Mutating a minibinder against a glycosyl hydrolase family 92 protein

The surface that this 70-residue minibinder covers runs from a loop, across a largely nonpolar helix, to a neighbouring strand. It belongs to the target, a glycosyl hydrolase family 92 domain-containing protein from Bacteroidota. All structures and binding outcomes here are computed predictions, not measurements.

Target sequence: MPDATGGVGQFVMGNEPSFHIPYIYNYLGVPWKTQKRIRMLLDTFFLDNIFGIPGDEDGGGMSAFVVLSMMGFFPVTPGIPVYNIGSPVFNEIKINLPNGKVFRIIAKGNTGENIYIQQAFINGKTLNKPWFTHDDIINGSILELEMRKTPNKLWGNSSADSPPSSLNYAPGIRTDIR

Starting binder: MEQKVKFHPELQFSEPPITIDLVPFKSYVDKAEDKEKALNKFKNMVGDAMSVIFPDTELLSISVTPKVIN

Each design mutates the best binder so far, called the incumbent, and is compared with it.

1. Binder Ala32, in a loop, grazes target Phe51, while Ala49, in the binder's second helix, rests on target Ala64, Val67 and Leu68. What happens to binding with A32L/A49V? Predicted binding gets weaker, so the starting binder stays. The mutant cannot be placed reliably on the target, leaving no contacts to explain the loss or pin it on either mutation.

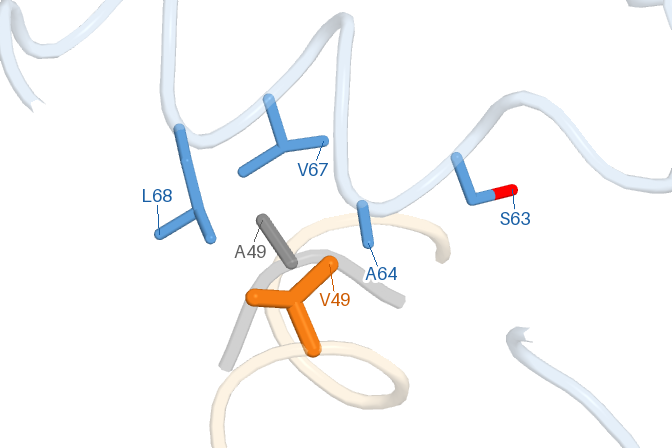
A49V beside target Ser63, Ala64, Val67 and Leu68, with the old side chain gray, the new one orange and target residues blue. The close-ups each come from a single predicted structure, whose polar contacts are dashed; the text counts only contacts that most of the models share.

2. Pro24, in the binder's second strand, only brushes target Val89, Phe90 and Asn91. Does P24I undermine what the incumbent does well? No, it greatly improves predicted binding, and this design becomes the incumbent. Ile24 settles against target Val89 and Phe90, and in a shifted pose binder Lys4, Phe7 and Ile20 reach target Asn91, Phe51 and Ile95, respectively. Isoleucine probably helps by offering more nonpolar surface and, unlike proline, a backbone suited to a strand.

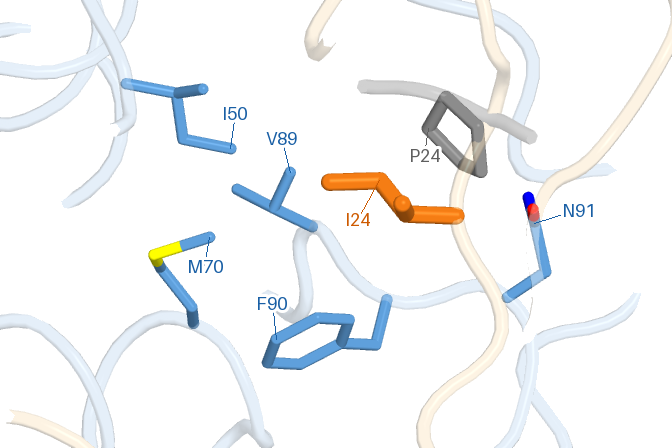
P24I beside target Ile50, Met70, Val89, Phe90 and Asn91.

3. Binder Ile24 now lies against target Val89 and Phe90. What would you expect from I24E? Expect much weaker binding, so isoleucine stays. Glu24 hardly reaches target Phe90, the pose moves, and binder Lys4 and Phe7 lose their new contacts. A charged side chain seems ill suited to this greasy patch, which suggests that removing proline is not enough.

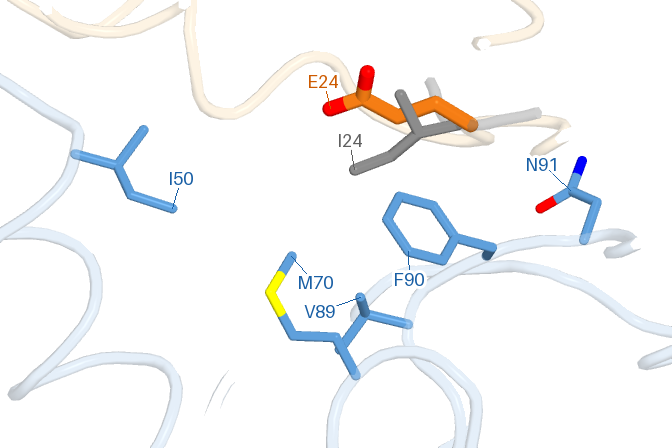
I24E beside target Ile50, Met70, Val89, Phe90 and Asn91.

4. Binder Thr19, in the second strand, hydrogen-bonds to target Asn96, and binder Ala49 touches target Val67 and Leu68. How does T19Y/A49I alter the interaction? The modelled interaction is greatly diminished, and both mutations are dropped. Tyr19 keeps the backbone pairing and leans on target Asn96, while Ile49 adds target Phe11, Ser63 and Ala64 as the pose shifts. The bulkier isoleucine may push the helix out of place, although losing threonine's side-chain hydrogen bond could also matter.

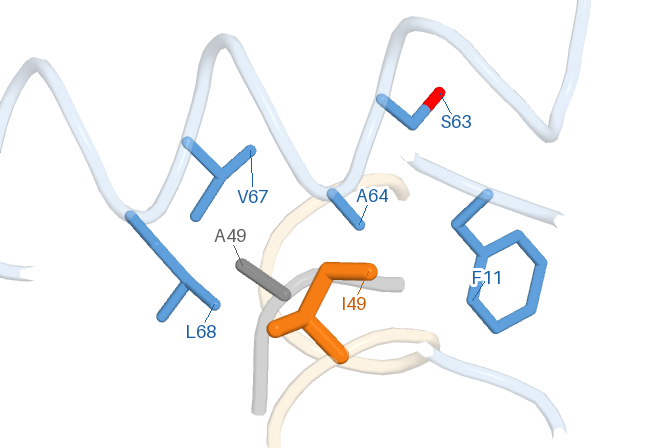
A49I beside target Phe11, Ser63, Ala64, Val67 and Leu68.

5. On the binder's second strand, Ile18 meets target Pro98, and Leu22 nestles among target Met71, Phe90 and Ile93. Consider I18N/L22F: does it raise, lower or preserve binding? It lowers predicted binding sharply, and the incumbent stands. In an altered pose, Asn18 has no lasting contact and Phe22 retains only target Phe90. The cause could be lost nonpolar contact at the first site, a ring too large for the second, or both.

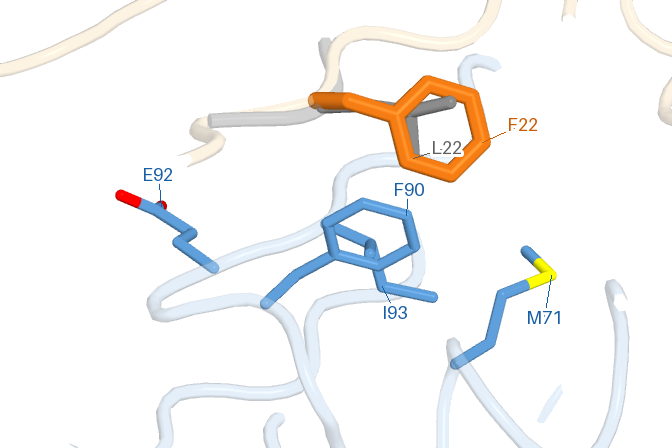
L22F beside target Met71, Phe90, Glu92 and Ile93.

6. Ile53, at the end of the binder's second helix, sits against target Leu68 and Phe73. Does I53Y reduce how well the binder holds on? Yes, the computed hold is much reduced, so Ile53 stays. Tyr53 keeps target Leu68 but trades Phe73 for Ala64, Phe74 and Pro75. The binder repositions, bringing its Leu11 onto the target and losing contacts from its Lys4, Phe7 and Pro16. The long, hydroxyl-tipped ring probably cannot fit where isoleucine does.

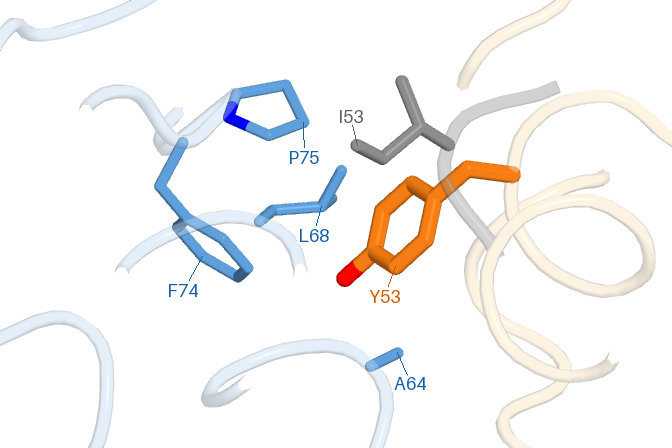
I53Y beside target Ala64, Leu68, Phe74 and Pro75, with the old binder laid onto the new pose.

7. Binder Pro16, in a loop, rests on target Pro98. What happens to binding if we go with P16L? It is predicted to get far weaker, and the mutation is discarded. Leu16 merely skims target Pro98, and as the pose changes, binder Leu22 leaves target Met71. Proline's rigidity may hold the loop in a shape that positions the following strand.

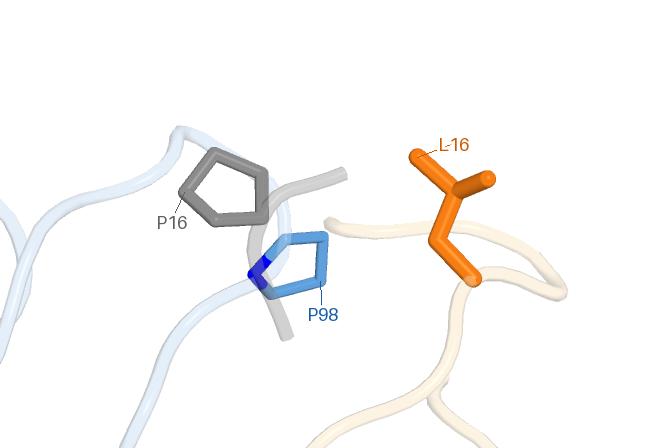
P16L beside target Pro98, with the old binder laid onto the new pose.

8. Lys41, in the binder's second helix, touches Gly52 in a target loop. Does K41T undermine the incumbent's fit? No, predicted binding roughly keeps pace, though the incumbent is retained. Thr41 just grazes target Phe51, and binder Phe7 and Val29 lose their contacts with that ring. Neither the long, charged side chain nor those contacts appear essential.

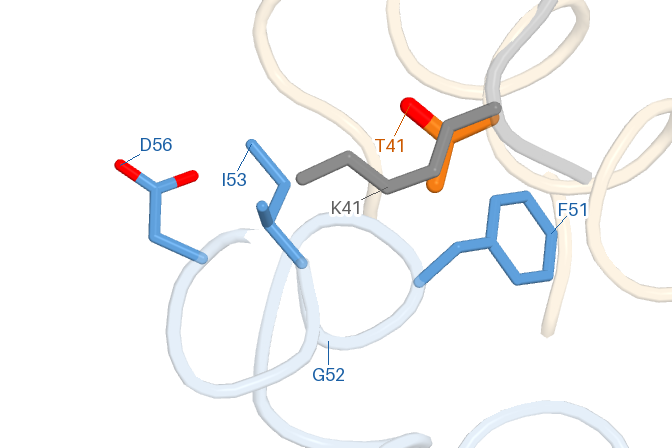
K41T beside target Phe51, Gly52, Ile53 and Asp56.

9. Binder Phe25, in the second strand, touches target Asn91 and Thr111, hydrogen-bonding to the former through its backbone. Binder Phe42, in the second helix, meets target Phe51 and Phe90. What would you expect from F25I/F42Y? Expect far weaker binding, so neither mutation is kept. In a shifted pose, Ile25 contacts target Val89, Asn110 and Thr111, while Tyr42 leaves target Phe51, touches Val67, Met70 and Phe90, and hydrogen-bonds to the Val67 backbone. Satisfying a hydroxyl in nonpolar surroundings may displace the binder, but the two mutations' effects cannot be separated.

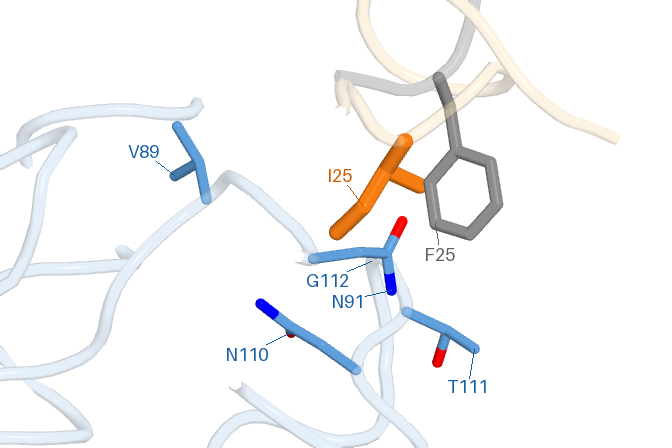
F25I beside target Val89, Asn91, Asn110, Thr111 and Gly112.

10. Binder Phe25 still lies on target Asn91 and Thr111, and Asp48, in the binder's second helix, touches target Gly60 and Ser63. How does F25T/D48L alter the interaction? It leaves the modelled interaction about the same, and the incumbent remains. Thr25 preserves the backbone hydrogen bond to target Asn91, and Leu48 keeps only target Gly60. Unless the mutations offset each other, both the ring and the charge seem dispensable.

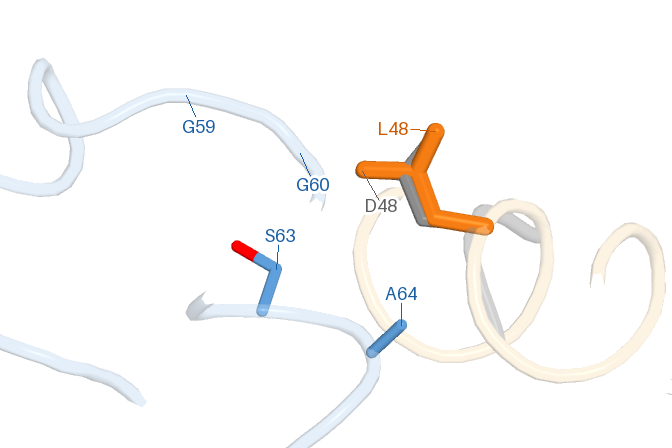
D48L beside target Gly59, Gly60, Ser63 and Ala64.

11. Consider K41H, which replaces the binder lysine lying against target Gly52. Does it raise, lower or preserve binding? It roughly preserves predicted binding and is not carried forward. His41 hydrogen-bonds to the backbone of target Ile53, with no evident benefit. Lysine, threonine and histidine all fare similarly, suggesting a position tolerant of different polar side chains.

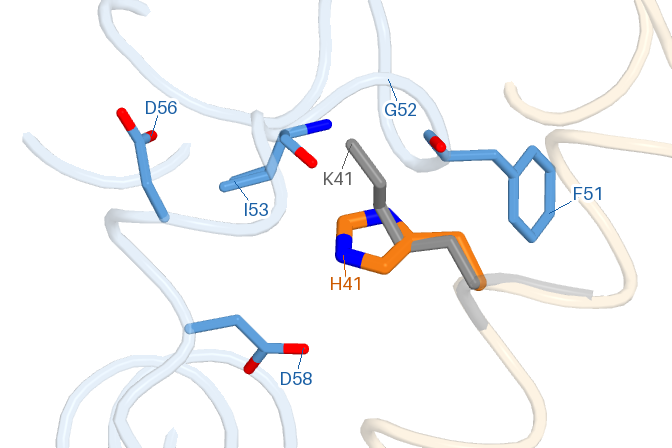
K41H beside target Phe51, Gly52, Ile53, Asp56 and Asp58.

12. Phe7, in the binder's first strand, touches target Phe51, and Phe54, in a binder loop, covers target Ile95 and Leu97. Does F7L/F54S reduce the binder's hold? Yes, the predicted hold is greatly reduced, and both phenylalanines stay. The pose moves, leaving Leu7 faintly touching target Gly79 and Ser54 without a stable partner. Uncovering the target's nonpolar strand residues is the likelier cause, since design 8 loses the Phe7 contact harmlessly, but neither mutation is tested alone.

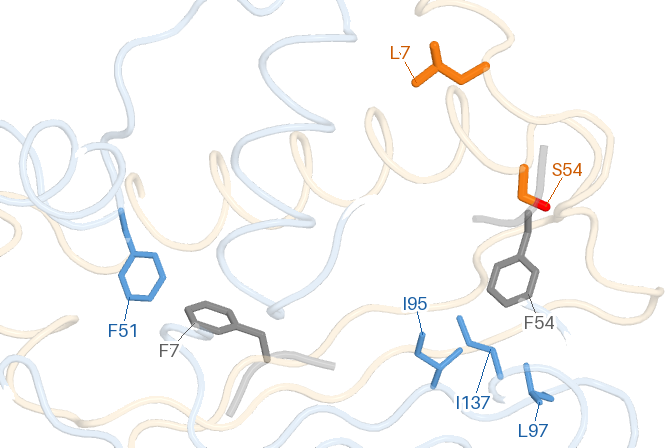
F7L/F54S with target Phe51, Ile95, Leu97 and Ile137.

13. Ile20, in the binder's second strand, presses against target Met71 and Ile95. What happens to binding with I20Q? Computed binding gets much weaker, so the incumbent stands. Gln20 finds no consistent contact, and the binder shifts, losing contacts from its Lys4, Phe7 and Pro16. A polar amide is probably a poor match for these two hydrophobic partners.

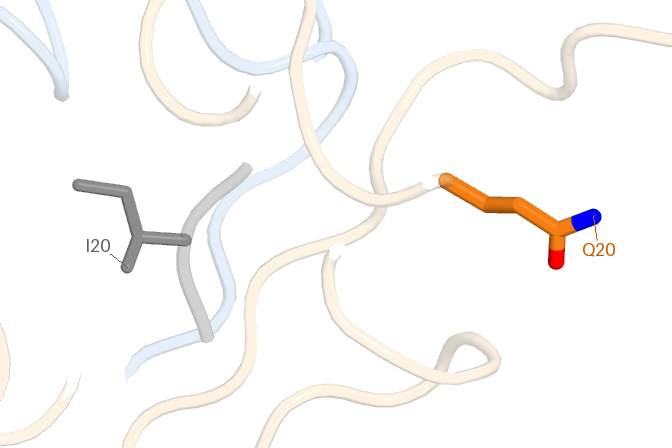
I20Q, with the old binder laid onto the new pose and no target residue near enough to be drawn.

14. Binder Ala49 faces Val67 and Leu68 on the target helix. Does A49V alone undermine what the incumbent does well? Yes, it weakens predicted binding, and alanine stays. Val49 adds target Ala64, but binder Asp48 loses target Ser63 and binder Phe54 loses target Ile95. The helices probably sit too close for a branched side chain, a reading that also fits designs 1 and 4.

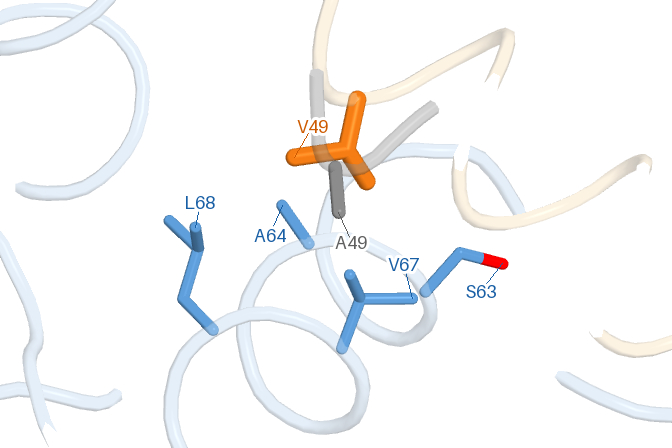
A49V beside target Ser63, Ala64, Val67 and Leu68.

15. Pro9, in the binder's first strand, has no regular contact with the target, while binder Ile20 touches target Met71 and Ile95. What would you expect from P9F/I20V? Expect much stronger binding; this design becomes the incumbent. Phe9 likewise has no regular partner, and Val20 keeps only target Ile95, so the contacts do not explain the gain. Replacing proline may steady the strand while valine keeps its site nonpolar, but neither can be credited alone.

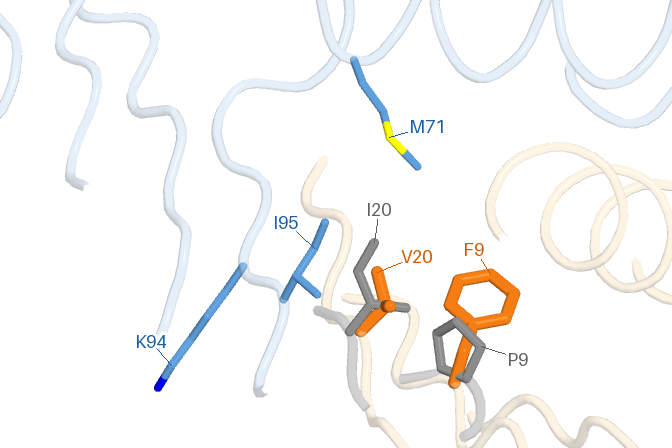
P9F/I20V with target Met71, Lys94 and Ile95.

16. Leu39, in the binder's second helix, makes no persistent contact with the target. How does L39I alter the interaction? The predicted interaction is essentially unaltered, and leucine stays. Ile39 also lacks a steady partner, which probably explains the indifference, although binder Ile18 and Phe25 pick up target Pro98 and Thr111, respectively.

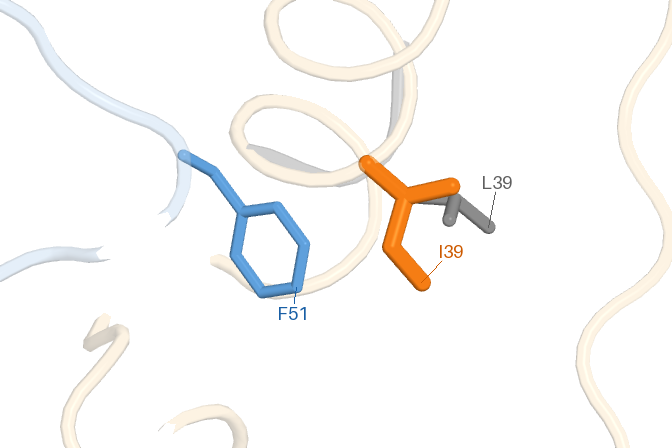
L39I with target Phe51.

The best design overall is design 15, which carries P9F/I20V/P24I. It is predicted to bind far better than the starting binder, and its interface is modelled with confidence.

Final binder: MEQKVKFHFELQFSEPPITVDLVIFKSYVDKAEDKEKALNKFKNMVGDAMSVIFPDTELLSISVTPKVIN

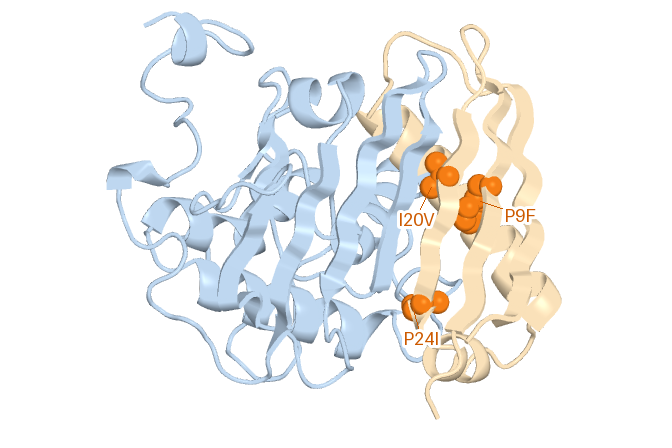
The whole final complex, with the target pale blue, the binder pale orange and side chains that differ from the start as orange spheres.

The predictions favor a binder whose second strand pairs with the target's strand, through backbone hydrogen bonds from binder Thr19, Asp21 and Val23 to target Asn96, Lys94, Glu92 and Asn91. The binder side chains alternating with these should be aliphatic: valine or isoleucine at position 20, probably leucine at 22, and isoleucine at 24 against target Val89 and Phe90.

On the binder's second helix, they favor a small alanine at 49 and isoleucine at 53, both against target Leu68. They also favor proline at loop position 16 and, on evidence from paired mutations, phenylalanine at 42 and 54, as well as phenylalanine at 9 together with valine at 20. Binder positions 39 and 41, and perhaps 25 and 48, allow some variation. The changes to avoid are polar or charged residues on the strand's nonpolar face, proline at 24, and extra bulk where the two helices meet.